Student: The target is the stage 0 sporulation protein A homolog from Desulfotruncus arcticus: MKVYLLEAEGETLDKMLLWLSENALVKVVAVFAKPDDLLKRIARENPDLVFIRLGNDEIPGLKTGGIVMALDQNIRVVFVSDERDYALNAYEIGAYGYLLCPVTKDKFDKLVRHK

The starting binder is an antibody Fv: VH: DVQLQESGPSLVKPSQTLSLTCSVTGDTRVLYEFSWIRKFPGNRLEYMGFVTTEGEINYNPSLKSRISITRDTSKNQYYLDLNSVTTEDTATYYCANGVFGYWGQGTLVTVSA VL: DIVLTQSPATLSVTPGNSVSLSCRASQSISNSLHWYQQKSHESPRLLIKYATTLESGIPSRFSGSGSGTDFTLSINSVETEDFGMYFCQQRSNGQRTFGGGTKLEIK

The predicted pose of the binder on its target:
Amino acid sequence: MKVYLLEAEGETLDKMLLWLSENALVKVVAVFAKPDDLLKRIARENPDLVFIRLGNDEIPGLKTGGIVMALDQNIRVVFVSDERDYALNAYEIGAYGYLLCPVTKDKFDKLVRHK
Amino acid sequence: DVQLQESGPSLVKPSQTLSLTCSVTGDTRVLYEFSWIRKFPGNRLEYMGFVTTEGEINYNPSLKSRISITRDTSKNQYYLDLNSVTTEDTATYYCANGVFGYWGQGTLVTVSA
Amino acid sequence: DIVLTQSPATLSVTPGNSVSLSCRASQSISNSLHWYQQKSHESPRLLIKYATTLESGIPSRFSGSGSGTDFTLSINSVETEDFGMYFCQQRSNGQRTFGGGTKLEIK
């Protein structure tokens, strides 16, 4: 499994990296600070799962998630946010999941598992 | 199981470039950020900069004009170049991954004529 | 830029007594404050991350508290292996800053 993370930082990023390190099925992890770098990497190597951290302005992150899903609808996109209010919008554009901060291992692991 | 090890010269002349290598071994799947830190003779620690496996770079503003941090991800190696050194750059240099608390043993670099 | 001020610069303690070390940030860093120990001839060792979270393998006599600008590292019943330097570090807004350190020494 290949997992990419966009704009995750701080304690949330550290927890997610720890939990990914504990999952033997995760073979590749890549962390991106900028949407353009994520999209360039996807163009040459598709991930299975992408986590996108939504900032104070949710529009750029939701847009990037939409672009990722338009490139390959098999890519699972999960948004990570401090705000509950964007979850409906995220699911309407086709998000696989939505994690409310502070993230928990149980919720994170459920989204990483492929059924 | 992760190990970081610094290597390079222990003596550098003033005005030259100090070049160090950090070699990383073990399970590196989630190790995305690598920092250079130095400790001066008075036990003061100074953050110098970091590089990520995807190429993001951050430098301490006080060093920005003379520092370069680069990487070769295929070798799991991370490089520090510090230009135009003076005796004030004498320090023990460490590479580290702060997220998982991994530190190399450090290497003492003396800048002396 | 964020400045971390540690106090006291030196703290003398008899083993078995408890101590508290202070770190103050020049502006709010939320909980992004980490504590390191460095003994003579050793690399820094991470003790506490995110102000309060004890790193795996660190004895429970170490604890951290605080948020915003004022942070404390506490050591209950100091042991002889605890003497050395203690540093706080912040990792906030793309910045990384160390405090000046507190030397913990035998009284």

Where do they meet?

Tutor: The light chain faces target Glu11 and Asp14. The heavy chain covers a hydrophobic patch around target Leu17, meets the loop from Asn23 to Lys27, and reaches Phe32 and Arg41. Binder residues are marked heavy or light and numbered sequentially along each chain, without an antibody numbering scheme. The structures are modeled, so every binding effect is a prediction rather than a measurement.

Student: Heavy Arg29 hydrogen-bonds to the backbone of target Ser21, Asn23 and Val26. Light Tyr50 bonds to target Asp14 and the backbone of Gly10 and Glu11. Does heavy R29Y/light Y50W enhance binding?

Tutor: No, it greatly reduces predicted binding, and no reliable pose emerges. Both replacements probably lack the geometry to reproduce those hydrogen bonds.

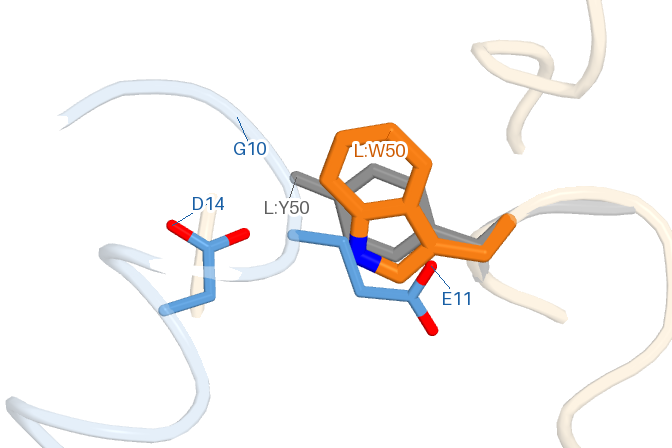
Light Y50W near target Gly10, Glu11 and Asp14, with the old side chain gray, the new one orange and the target blue. Dashes in these pictures mark polar contacts in a single prediction; the description keeps to bonds found in a majority of the models.

Student: Is heavy R29M/light Y50D, at those same hydrogen-bonding positions, tolerated without loss of affinity?

Tutor: No, much of the predicted affinity is lost, and the pose is uncertain. Methionine's side chain cannot donate hydrogen bonds, and aspartate may be repelled by target Glu11 and Asp14.

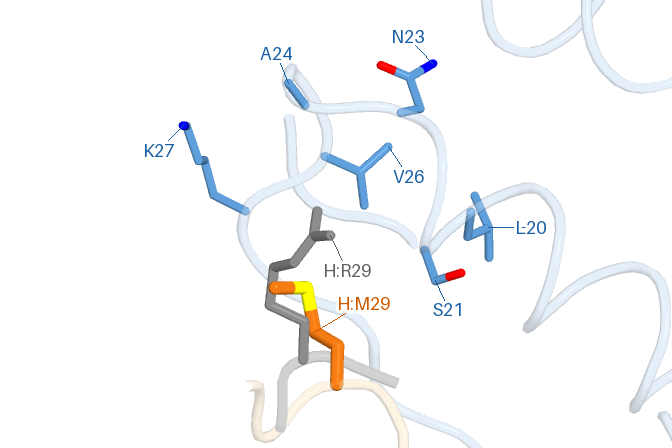
Heavy R29M beside target Ser21, Asn23, Val26 and Lys27.

Student: Does heavy R29M/light Y50F, with a ring still facing target Asp14, leave binding intact?

Tutor: No, it severely impairs modeled binding, leaving no dependable contacts to inspect. Avoiding the negative charge is not enough, perhaps because both side-chain donors are still missing.

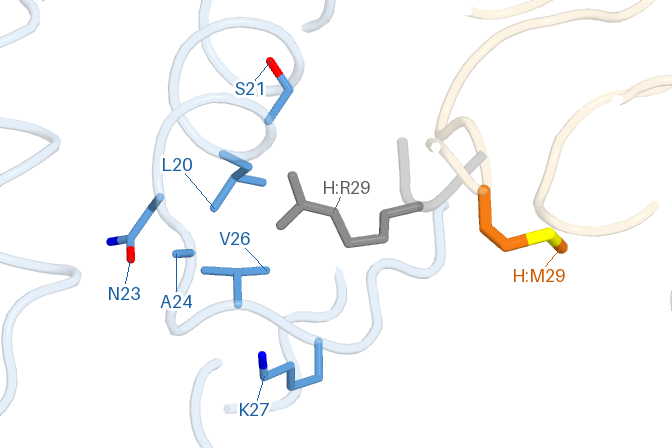
Heavy R29M with target Leu20, Ser21 and the neighboring loop residues.

Student: Heavy Tyr32 rests against target Leu13, Leu17 and Val31, while light Asn31 hydrogen-bonds to target Glu11. Tell me whether heavy Y32N/light N31F gains or loses affinity.

Tutor: It loses a great deal of predicted affinity and cannot be placed reliably. A polar group facing hydrophobic residues and a nonpolar ring facing a carboxylate are both plausible mismatches.

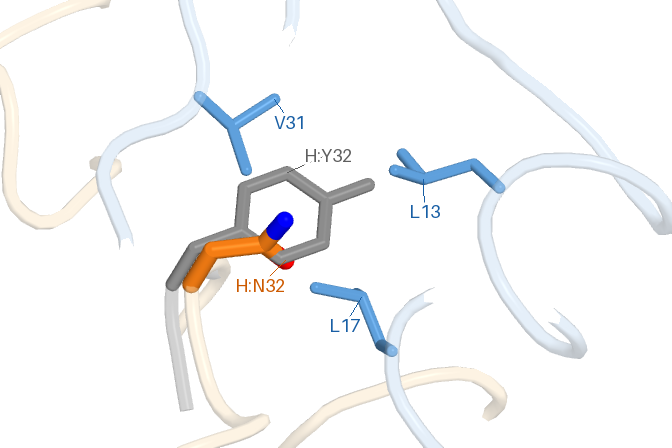
Heavy Y32N near target Leu13, Leu17 and Val31.

Student: Heavy Glu56 touches target Ala33, and light Tyr50 bonds to target Asp14. What is your best estimate: does heavy E56L/light Y50D strengthen, weaken or preserve binding?

Tutor: It weakens it sharply, by this estimate, with no clear pose. I suspect the aspartate among the target's acids, though the leucine could contribute.

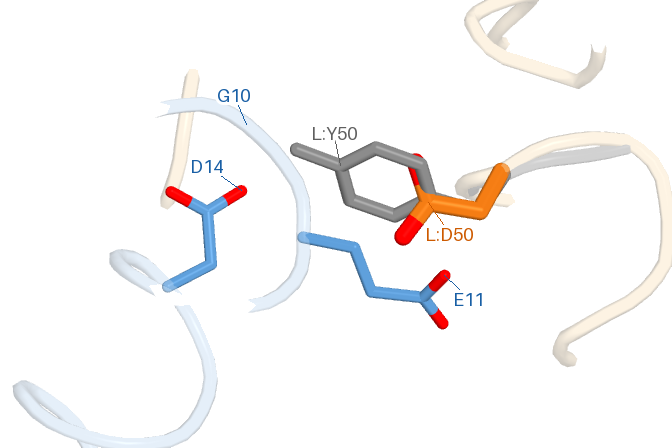
Light Y50D beside target Gly10, Glu11 and Asp14.

Student: Light Arg91 forms a salt bridge with target Asp14, and heavy Tyr32 lies on the hydrophobic patch. Would swapping the best design so far for heavy Y32R/light R91S improve our hit?

Tutor: No, a major setback is predicted. The pose is unresolved, but serine cannot keep the salt bridge, and burying arginine among leucines is probably costly.

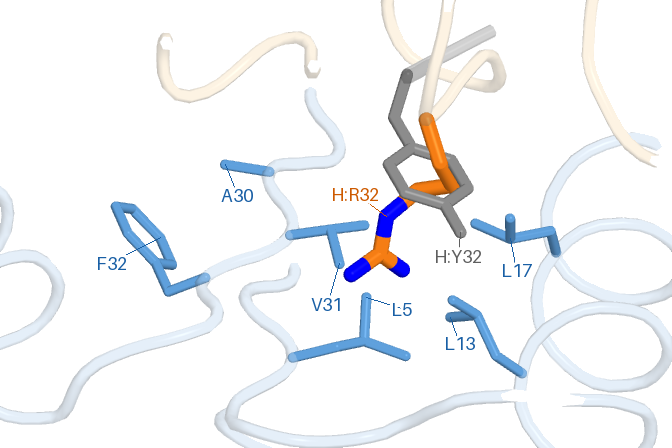
Heavy Y32R with target Leu13, Leu17, Val31 and Phe32.

Student: Heavy Arg29 bonds to the target loop, and heavy Val99 leans on target Asp14. Does heavy R29L/V99T enhance binding?

Tutor: No, computed binding falls steeply, without a trustworthy pose. Leucine cannot supply arginine's hydrogen bonds, a likely cause, although threonine's effect is not isolated.

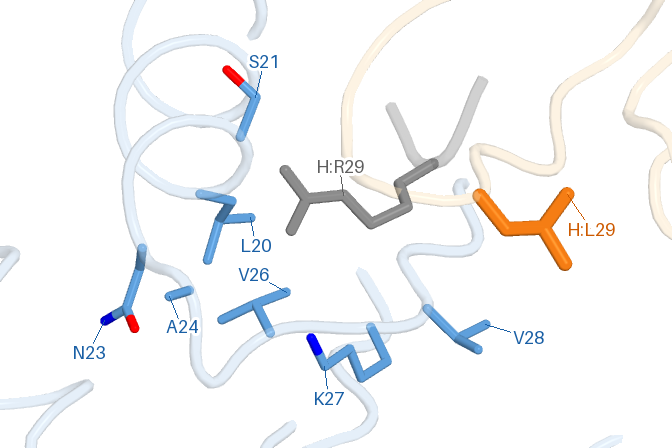
Heavy R29L near target Ser21, Asn23, Val26 and Lys27.

Student: Heavy Y32M/E56K replaces side chains touching target Leu17 and Ala33, respectively. Is it tolerated without loss of affinity?

Tutor: No, the expected loss is large, and the mutant has no settled placement. The contacts do not explain this, since methionine would seem suited to a hydrophobic patch.

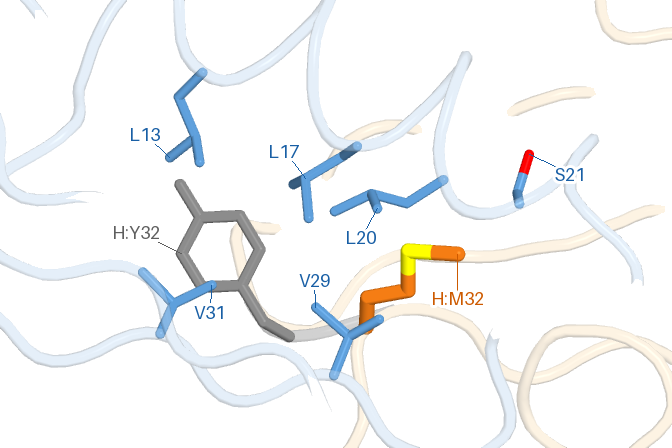
Heavy Y32M among target Leu13, Leu17, Leu20 and Val31.

Student: Light Asn31 and Tyr50 both hydrogen-bond to target Glu11. Does light N31P/Y50F leave binding intact?

Tutor: No, it badly impairs predicted binding, and no convincing complex forms. Losing the amide and hydroxyl may release the target's acidic patch, and proline may also distort the binder's loop.

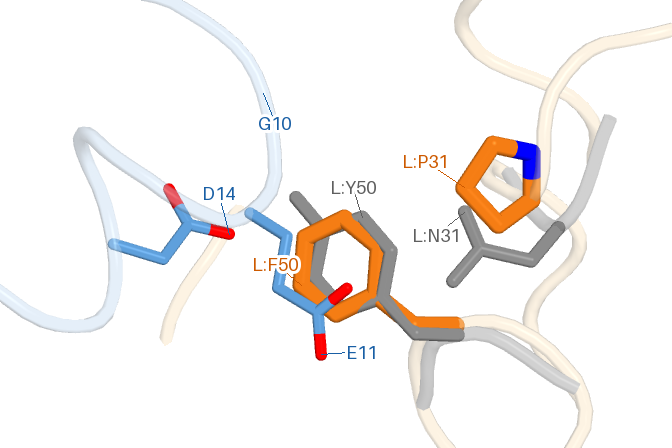
Light N31P/Y50F with target Gly10, Glu11 and Asp14.

Student: Heavy Y32F/light Y50N changes the tyrosines on the hydrophobic and acidic patches. Does this mutant gain or lose affinity?

Tutor: It loses heavily in the prediction, with its pose in doubt. Phenylalanine keeps the ring, so I lean toward asparagine's shorter reach as the cause, but either change could matter.

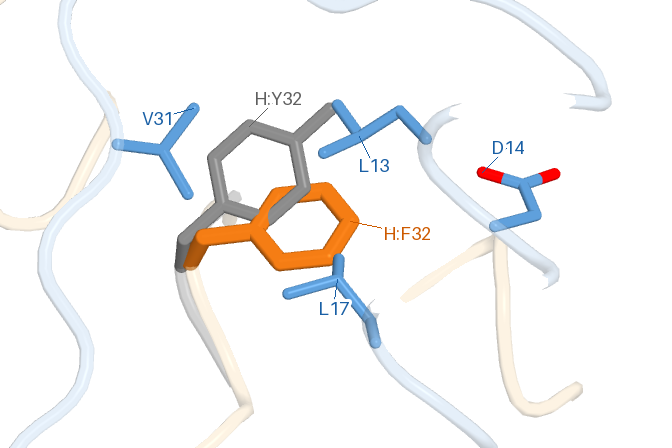
Heavy Y32F near target Leu13, Asp14, Leu17 and Val31.

Student: Neither heavy Thr28 nor light Glu55 touches the target consistently. Would you estimate that heavy T28V/light E55Q strengthens, weakens or preserves binding?

Tutor: It strengthens it, by this estimate, and both changes carry forward. Neither new residue makes a lasting contact, so the contacts offer no explanation. Removing a negative charge might help against an acidic site, or valine might adjust the loop carrying heavy Arg29.

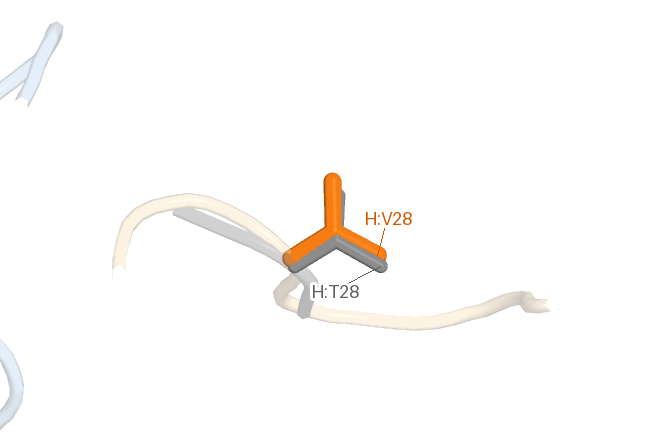
Heavy T28V, with no target residue near enough to draw.

Student: In this design, heavy Tyr32 touches target Leu17 and Val31, and heavy Glu56 sits near the like-charged target Asp37. Would adding heavy Y32V/E56R improve our hit?

Tutor: Yes, it is a predicted improvement and becomes the best design so far. Heavy Val32 keeps only the contact with target Val31, and heavy Arg56 just grazes target Ala33. Relief of charge repulsion may help, but heavy Y32M/E56K also removes that acid and fares poorly. The particular side chains, or the changes already carried, probably matter too.

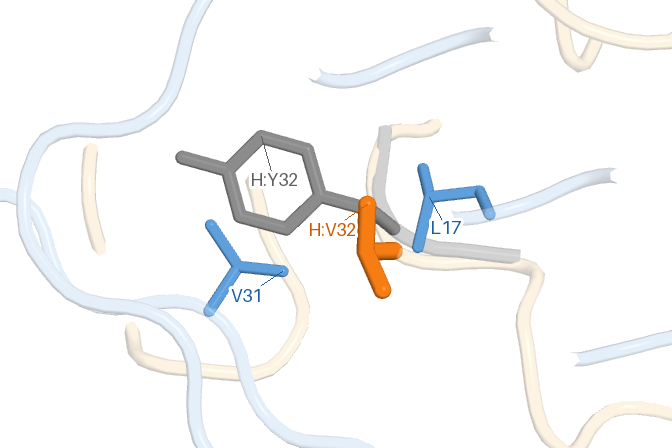
Heavy Y32V beside target Leu17 and Val31.

Student: Heavy Arg29 still bonds to the target loop, and light Tyr50 to target Glu11 and Asp14. Does heavy R29Y/light Y50N enhance binding on this background?

Tutor: No, it reduces predicted binding drastically, and no credible pose remains. The carried changes apparently cannot compensate for disturbing both sets of hydrogen bonds.

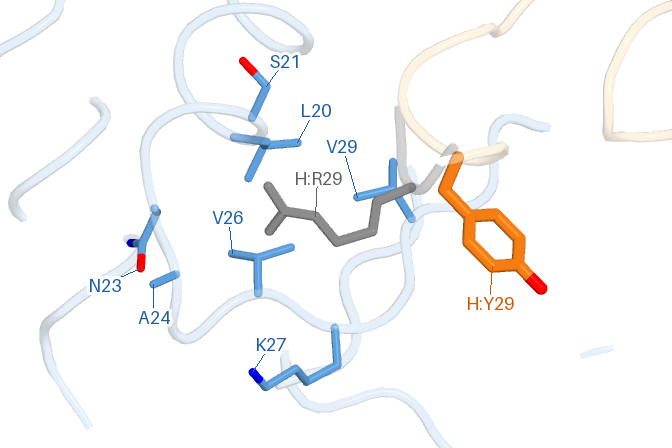
Heavy R29Y near target Ser21, Asn23, Val26 and Lys27.

Student: Heavy Val30 nestles among target Leu17, Leu20, Ser21 and Val29, while heavy Arg56 brushes target Ala33. Is heavy V30M/R56W tolerated without loss of affinity?

Tutor: No, modeled affinity is far lower. The binder adopts a different pose, with heavy Met30 on target Leu62 and heavy Trp56 on target Leu39 and Lys40. Methionine may be too long for valine's niche, though tryptophan could also drive the move.

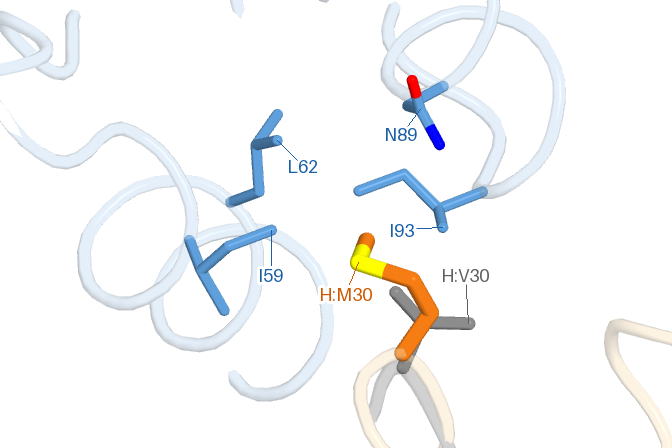
Heavy V30M with target Ile59, Leu62, Asn89 and Ile93, the old binder overlaid on the mutant's pose.

Student: Light Asn31 bonds to target Glu11, and light Tyr50 to that residue's backbone and to Asp14. Does light N31S/Y50L leave binding intact?

Tutor: No, it impairs predicted binding, though less severely than the other losses. Light Ser31 makes a backbone hydrogen bond with target Glu11, which light Ser30 now bonds to as well, and light Leu50 lies against target Glu11 and Lys15. Heavy Val99 gains contact with target Leu17 and Leu18, while heavy Val30 loses Leu17. The new contacts apparently do not make up for tyrosine's hydrogen bonds.

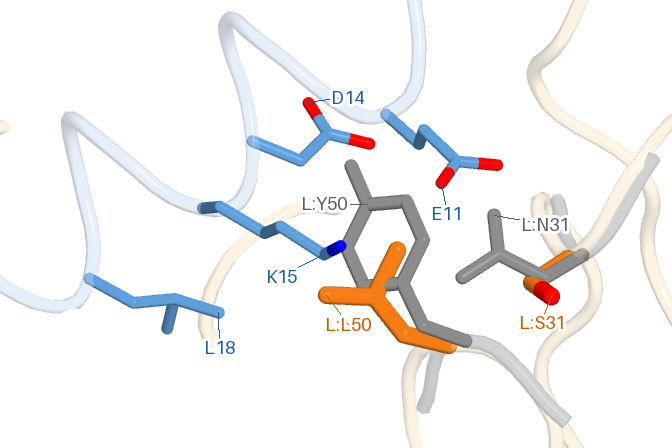
Light N31S/Y50L with target Glu11, Asp14, Lys15 and Leu18.

Student: Which design is best overall?

Tutor: The one carrying heavy T28V/Y32V/E56R and light E55Q. It is predicted to bind far better than the start, with a confidently modeled interface: VH: DVQLQESGPSLVKPSQTLSLTCSVTGDVRVLVEFSWIRKFPGNRLEYMGFVTTEGRINYNPSLKSRISITRDTSKNQYYLDLNSVTTEDTATYYCANGVFGYWGQGTLVTVSA VL: DIVLTQSPATLSVTPGNSVSLSCRASQSISNSLHWYQQKSHESPRLLIKYATTLQSGIPSRFSGSGSGTDFTLSINSVETEDFGMYFCQQRSNGQRTFGGGTKLEIK

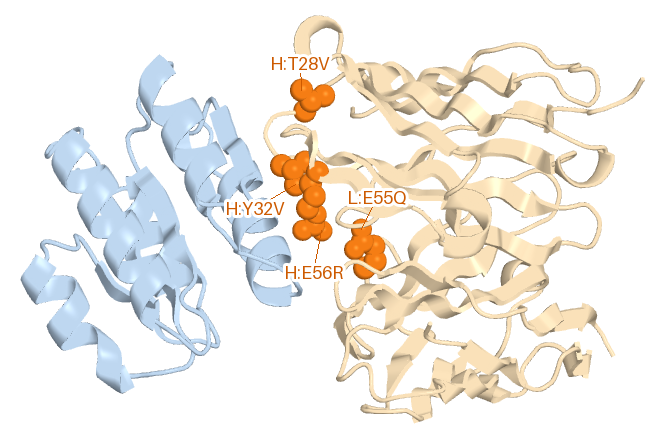
The final complex, with the target pale blue, the binder pale orange and side chains that differ from the start as orange spheres.

Student: What does this target want from a binder?

Tutor: The predictions favor a hydrophobic center flanked by polar contacts. Compact heavy Val30 and aromatic heavy Phe100 cover the patch around target Leu17, and valine suffices at heavy 32 to reach target Val31. Heavy Arg29 offers a long hydrogen-bond donor to the target loop's backbone, and acidic heavy Glu54 pairs with target Arg41. Target Glu11 and Asp14 are met by donors and positive charge from light Asn31, Tyr50 and Arg91, with heavy Val99 alongside.

They disfavor removing those donors, putting an acid at light 50, or adding bulk at heavy 30 and 56 together. Every mutant replacing heavy Arg29 or light Tyr50 fares worse, although changes come in pairs, so individual roles remain inferences, and heavy Glu54 and Phe100 are never varied. The predicted gains come from keeping that polar network while changing its surroundings, each time in a pair that removes a peripheral glutamate.